The target was a helix-turn-helix protein from Burkholderiales, or possibly one domain of it.

Target sequence: MVDNAGARQKIGKRLGQRIAEQRKALGWTQDQLAEQVGVDTETVSRFERGVAVPSVLTLDKLANVLNTSVSSLLSEASPSPSDQALRISAWLDRLPSEDGVFVVAQIKALCDHLHQQRGNAPLKSKAKGKSSPK

Starting antibody Fv, numbered sequentially along each chain: VH: EVKLQQSGAELARPGTSVKLSCKASGYTFTYGVMQWIKQRPGQGLEWIGAVNLGTGYTRFSQKFKGKATLTADKSSSTAYMQLSSLSSEDSAVYFCARDPFPPRTRLAGALVYWGQGTSVTVSA VL: DIVMTQSQKFMSTSIGDRVSITCKASQNIRNYLAWYQQKPGQSPKLLIYSASNRYTGVPDRFIGSESGTDFTLTISNMQSEDLADYFCQQISSSPRAFGAGTKLELK

Predicted structure:
Amino acid sequence: MVDNAGARQKIGKRLGQRIAEQRKALGWTQDQLAEQVGVDTETVSRFERGVAVPSVLTLDKLANVLNTSVSSLLSEASPSPSDQALRISAWLDRLPSEDGVFVVAQIKALCDHLHQQRGNAPLKSKAKGKSSPK
Amino acid sequence: EVKLQQSGAELARPGTSVKLSCKASGYTFTYGVMQWIKQRPGQGLEWIGAVNLGTGYTRFSQKFKGKATLTADKSSSTAYMQLSSLSSEDSAVYFCARDPFPPRTRLAGALVYWGQGTSVTVSA
Amino acid sequence: DIVMTQSQKFMSTSIGDRVSITCKASQNIRNYLAWYQQKPGQSPKLLIYSASNRYTGVPDRFIGSESGTDFTLTISNMQSEDLADYFCQQISSSPRAFGAGTKLELK
Repeated sequence: MVDNAGARQKIGKRLGQRIAEQRKALGWTQDQLAEQVGVDTETVSRFERGVAVPSVLTLDKLANVLNTSVSSLLSEASPSPSDQALRISAWLDRLPSEDGVFVVAQIKALCDHLHQQRGNAPLKSKAKGKSSPK
Repeated sequence: EVKLQQSGAELARPGTSVKLSCKASGYTFTYGVMQWIKQRPGQGLEWIGAVNLGTGYTRFSQKFKGKATLTADKSSSTAYMQLSSLSSEDSAVYFCARDPFPPRTRLAGALVYWGQGTSVTVSA
Repeated sequence: DIVMTQSQKFMSTSIGDRVSITCKASQNIRNYLAWYQQKPGQSPKLLIYSASNRYTGVPDRFIGSESGTDFTLTISNMQSEDLADYFCQQISSSPRAFGAGTKLELK
């Protein structure tokens, strides 16, 4: 019970921080975001402070208005490959196509290199330890 | 290309209502905010309010609460402003205008697209 | 509510002059300010956004600047086509108030 309330508070705060980050990256005021989402400004303020949690429908509007995805808004500073891929995609969107191709090639080359280094080292229950949270 | 086409001039009697339209083309209507601006003859621009085209949520300057009603019809890509209880002070040119969407970071709120204006004349 | 004050309603100028139109905000609005040009019988046109950035197609002679709550639109080397009304607008929060406007006239 207390854990449940604490979990909601923690999730709401993280979501609020992500919303504020995306809004500030666009250079918007809370009032401008509220206007684009179609809510009053205090509602955006409460979302960003984690005092209120947007509904699924409102979260979808926030993602569209902020030019991002619901998954990106819900993500934390997580090393998960899918979250990292979303960030990289946003960086590539600002590049000319030719430069983006170059960057992707460099990422692949680095991944291959690091994989080969791991493949040359003896393996020892690596995976396990952590990995297997899932 | 984005175009905002406003309805034609209105001649009205005091105490009546008029409904102005602003039809959008060249862009997906359901994104963004349509704003409405009043300009009396020889005078400056006065912000009336705004309607979120996707949700219908409205905002008004205090002066126009109860005077103006803003709506949007997604199926016809048309925003509307109704002015009620008309008086001579409502005689003006009325503009619809909007910012671009999806917003570029620095243009949000800046009125890039303007309709041609609708003249409303209220005479006894 | 934020009030935008353009203290000069009229300014007399000549072709080739450097002209500065001022606008003062009643509170801090950071750079959330736009400038518009309106010629007789026409709709307003966006000139400057974010206080200092020229919109696409706006000539280099239009320069926006800010100092605290004071904003300035400067026209270097004024041209006949620049004779118009100029309005500032704060876009930080609703109501998105305009200044009263400044009309440029030939001397």

All structures and binding effects described here were predicted, and none was measured.

The first variant changed VH N to A at position 52 and VH Y to Q at position 57, and computed binding went down. VH N52 had hydrogen-bonded to the backbone of target E35 and Q36, while VH Y57 lay along the target's G38–D40 loop. The variant could not be placed reliably, so neither its contacts nor each edit's share was known.

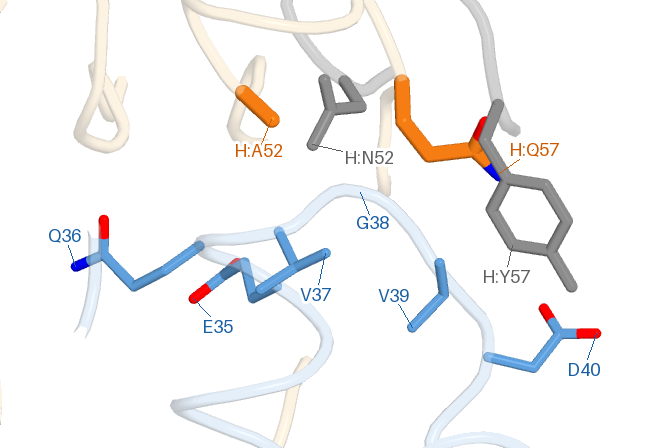
VH N52A and Y57Q near target E35 to D40, with old side chains gray, new ones orange and target residues blue. Only one of the repeated predictions is pictured each time, with dashes for its possible hydrogen bonds; only those that persist from model to model count as bonds in the text.

Changing VH D to E at position 99 left computed binding about level. Both acids hydrogen-bonded to target Q36. The longer glutamate also came close to the like charge of target E35, so its extra reach offered no evident benefit. The starting design remained the parent.

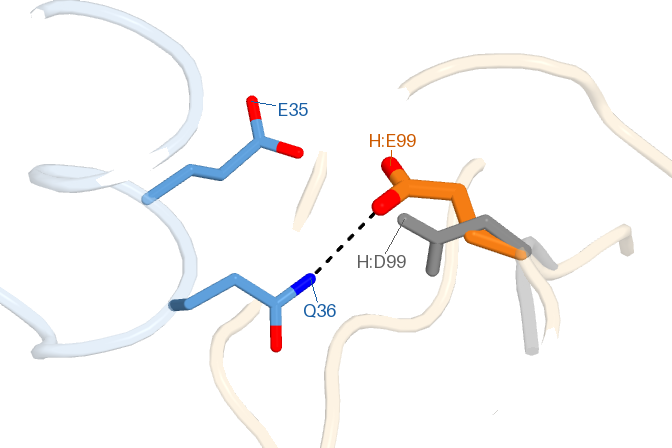
VH D99E beside target E35 and Q36, with the old binder laid onto the new pose.

Together, VH A to V at position 108 and VL S to G at position 92 were predicted to improve binding. Alanine had packed against target W28, whereas valine also reached Q32 and Q36. Glycine kept serine's backbone hydrogen bond to target T29, though VH F101 lost touch with target V65. Fuller packing was a plausible cause, but neither edit was tested alone. This variant became the parent.

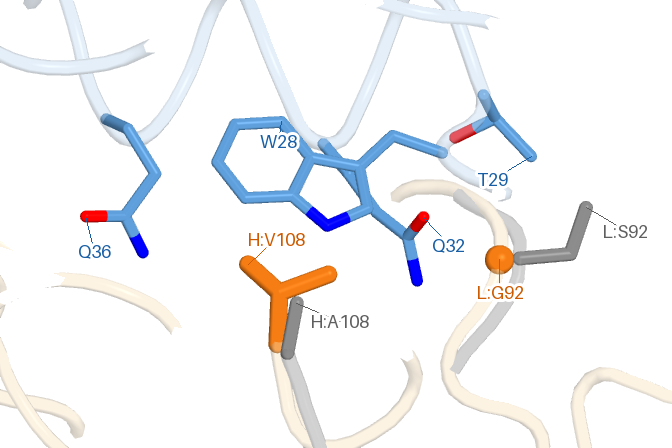
VH A108V and VL S92G with target W28, T29, Q32 and Q36.

A variant with VH V back to A at position 108 and VL G to Y at position 92 was inferior by the score. Alanine gave up the packing on target W28, Q32 and Q36. Tyrosine leaned on target T29 but lacked the backbone hydrogen bond. Either loss could have mattered.

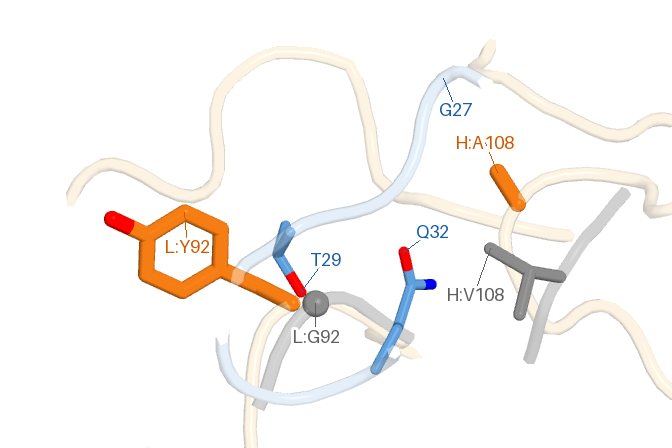
VH V108A and VL G92Y with target G27, T29 and Q32, the old binder laid onto the new pose.

VH V to I at position 33, paired with VL G to L at position 92, was predicted to weaken binding greatly. The valine had rested on target E35 and Q36, and the glycine had bonded to T29. Both replacements added bulk, so crowding was possible, but no dependable pose emerged to show it.

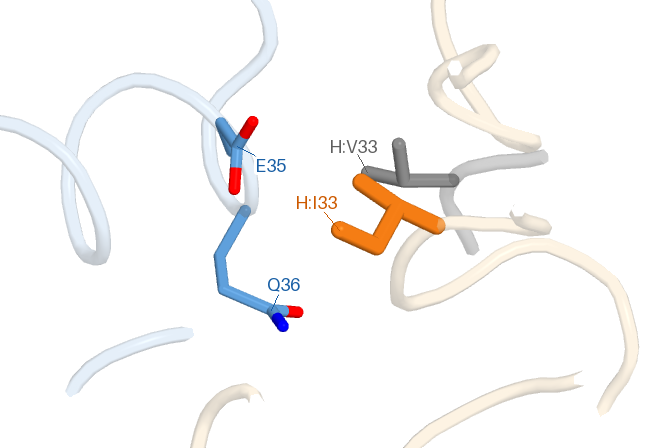
VH V33I beside target E35 and Q36.

With VL R to G at position 96, computed binding fell sharply. Arginine had formed salt bridges to target D31 and E35, two acids one helical turn apart. The new binding mode was uncertain, but this single edit suggested that their positive partner was central to the interface.

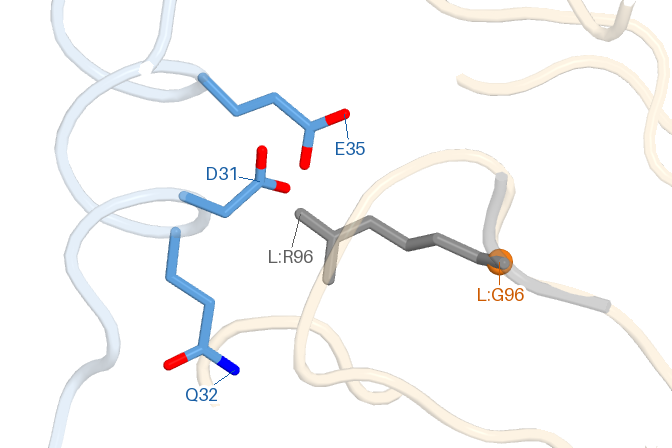
VL R96G with target D31, Q32 and E35.

Replacing VH V with P at position 33 was predicted to strengthen binding. Proline packed on target E35 and Q36, as valine had. Nearby, VH Q35 gained a hydrogen bond to target E35, and VH T55 gained one to the G38 backbone, although VH R59 lost its salt bridge to E35. The rigid ring may have positioned its neighbours better. The edit was carried forward.

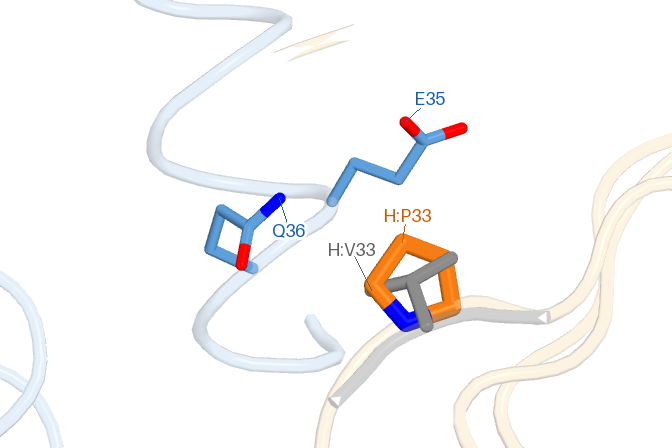
VH V33P against target E35 and Q36.

VH Y to F at position 57 made little difference to computed binding. Either ring covered target G38, V39 and D40, suggesting that the hydroxyl was dispensable. The parent kept its tyrosine.

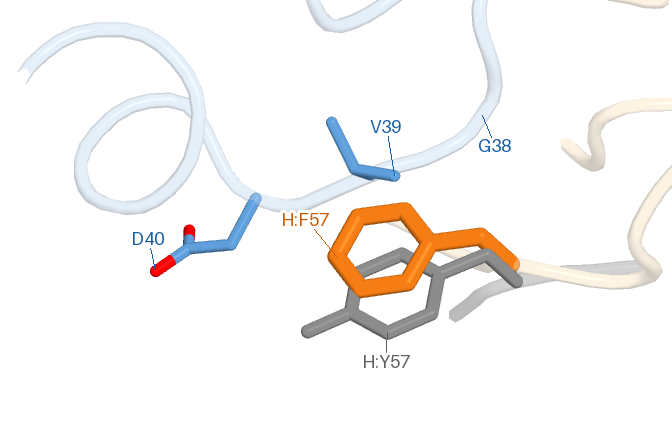
VH Y57F along target G38, V39 and D40.

Combining VH P to L at position 103 with VH V to Y at position 108 was predicted to impair binding. Both residues retained their packing partners around target W28 and Q36. Tyrosine gained a hydrogen bond to target E35 but lost the backbone bond to Q32, and the bonds from VH Q35 to target E35 and VH T105 to W28 disappeared. The larger side chains may have displaced their neighbours.

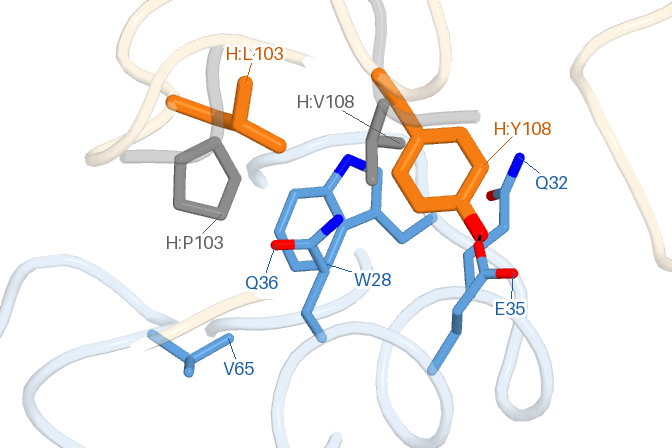
VH V108Y and P103L with target W28, Q32, E35, Q36 and V65.

The edit VH R to A at position 59 gave an expected weaker binder. Arginine had formed a salt bridge with target D31, packed on E35, and hydrogen-bonded to T41 and the V39 backbone. Alanine made no lasting contact, presumably because it lacked both the reach and the charge.

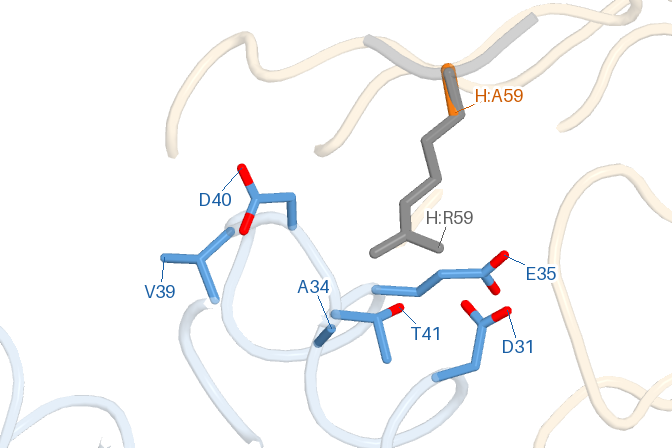
VH R59A with target D31, A34, E35 and V39 to T41.

Computed binding also went down with VH R to H at position 59 and VH T to Y at position 105. Histidine hydrogen-bonded to target E35 but lost the links to D31, V39 and T41. Tyrosine preserved threonine's packing on target L26 and backbone bond to W28. That made position 59 the likelier cause, though it was not isolated.

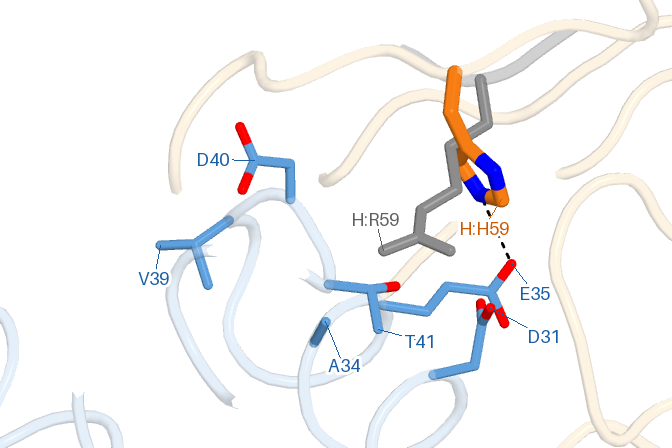
VH R59H with target D31, A34, E35 and V39 to T41.

VH Y to L at position 31 and VH T to N at position 105 together scored about the same as the parent. Packing on target K61 and L26, respectively, was lost, while the backbone bond to W28 survived. Elsewhere, VH R59 regained its salt bridge to target E35 and VH F101 returned to V65. The lost contacts were perhaps minor or offset, and neither edit was kept.

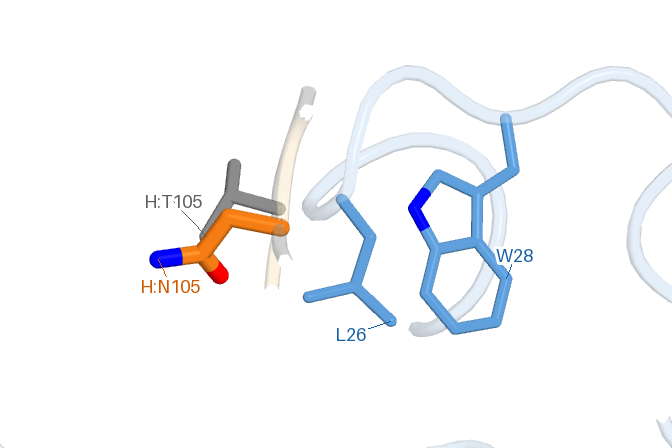
VH T105N beside target L26 and W28.

A variant joining VH Y to F at position 57 with VL Y to F at position 32 was superior by the score and became the parent. VH F57 still covered the target's G38–D40 loop. VL F32 kept the packing on target T29 and Q32 but gave up a hydrogen bond to the G27 backbone. Since the VH edit alone had been neutral, the gain probably came from the VL edit or the pairing. The contacts did not explain it: VH R59 and F101 made the same gains as in the preceding, neutral variant.

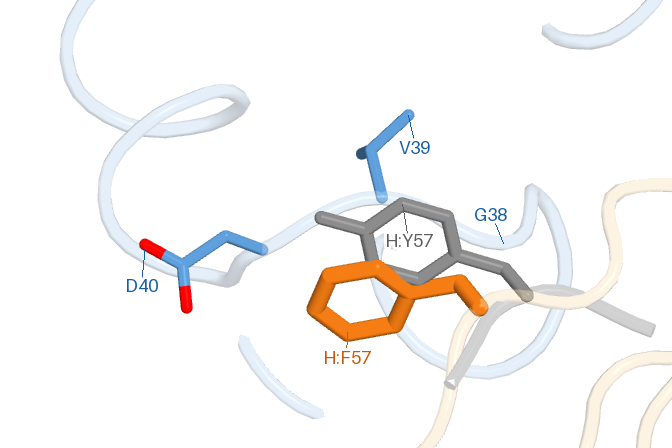
VH Y57F over target G38, V39 and D40.

Changing VH P to L at position 103 and VH R to K at position 104 lowered computed binding. Proline had packed on target W28, Q36 and V65, while arginine only grazed W28. Neither replacement held a contact, and VH R106 let go of target D93, although VH F101 moved onto W28 and Q36. Losing proline may have reshaped this CDR-H3 loop.

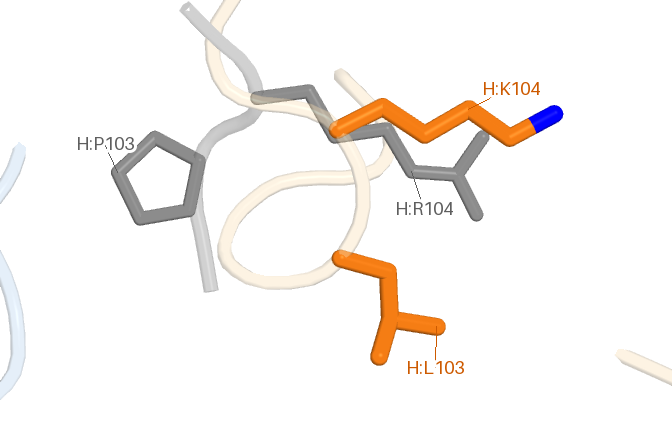
VH P103L and R104K, with the old binder laid onto the new pose and no target residue near enough to draw.

VH P to H at position 33 with VH R to K at position 59 was expected to give a much weaker binder. Histidine scarcely met target E35 and Q36, where proline had packed. Lysine kept the salt bridge to target D31 but none of arginine's other contacts, including those to E35 and T41. Charge alone apparently could not reproduce that network, though the histidine may have contributed to the drop.

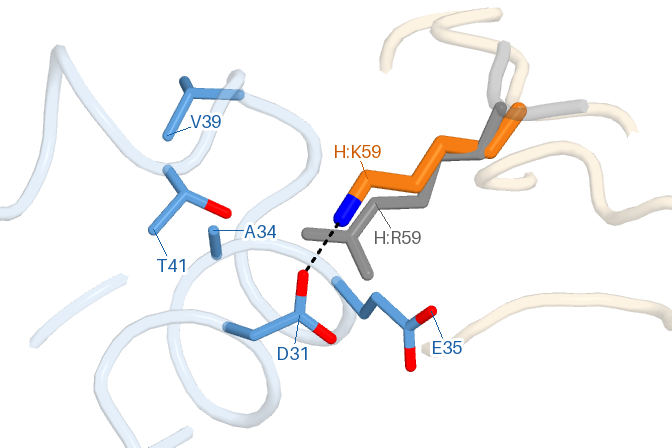
VH R59K with target D31, A34, E35, V39 and T41.

The best design carried VH P33, F57 and V108 with VL F32 and G92. Its computed binding was far above that of the start, and its interface was predicted with moderate confidence.

Final sequence: VH: EVKLQQSGAELARPGTSVKLSCKASGYTFTYGPMQWIKQRPGQGLEWIGAVNLGTGFTRFSQKFKGKATLTADKSSSTAYMQLSSLSSEDSAVYFCARDPFPPRTRLVGALVYWGQGTSVTVSA VL: DIVMTQSQKFMSTSIGDRVSITCKASQNIRNFLAWYQQKPGQSPKLLIYSASNRYTGVPDRFIGSESGTDFTLTISNMQSEDLADYFCQQIGSSPRAFGAGTKLELK

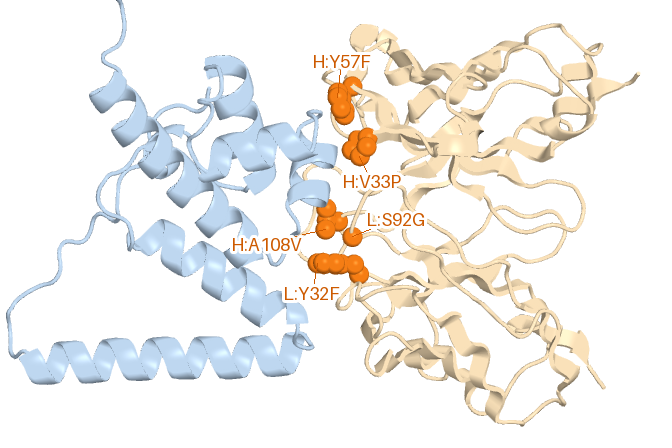
The final complex, with the target pale blue, the binder pale orange and side chains that differ from the start as orange spheres.

The predictions favored arginines at VL 96 and VH 59, facing the target's acidic D31 and E35. They also favored compact nonpolar side chains against the target: proline at VH 33 on E35 and Q36, and proline at VH 103 and valine at VH 108 around W28 and Q36. Aromatic rings without hydroxyls sufficed at VH 57 on the target's G38–D40 loop and at VL 32 on T29 and Q32. The best models retained the hydrogen bonds from VH N52 to the target backbone and from VL G92 to T29.

The changes to avoid, by these predictions, were replacing either arginine and adding bulk at VH 33, 103 or 108 or VL 92, although the evidence on bulk came entirely from paired edits.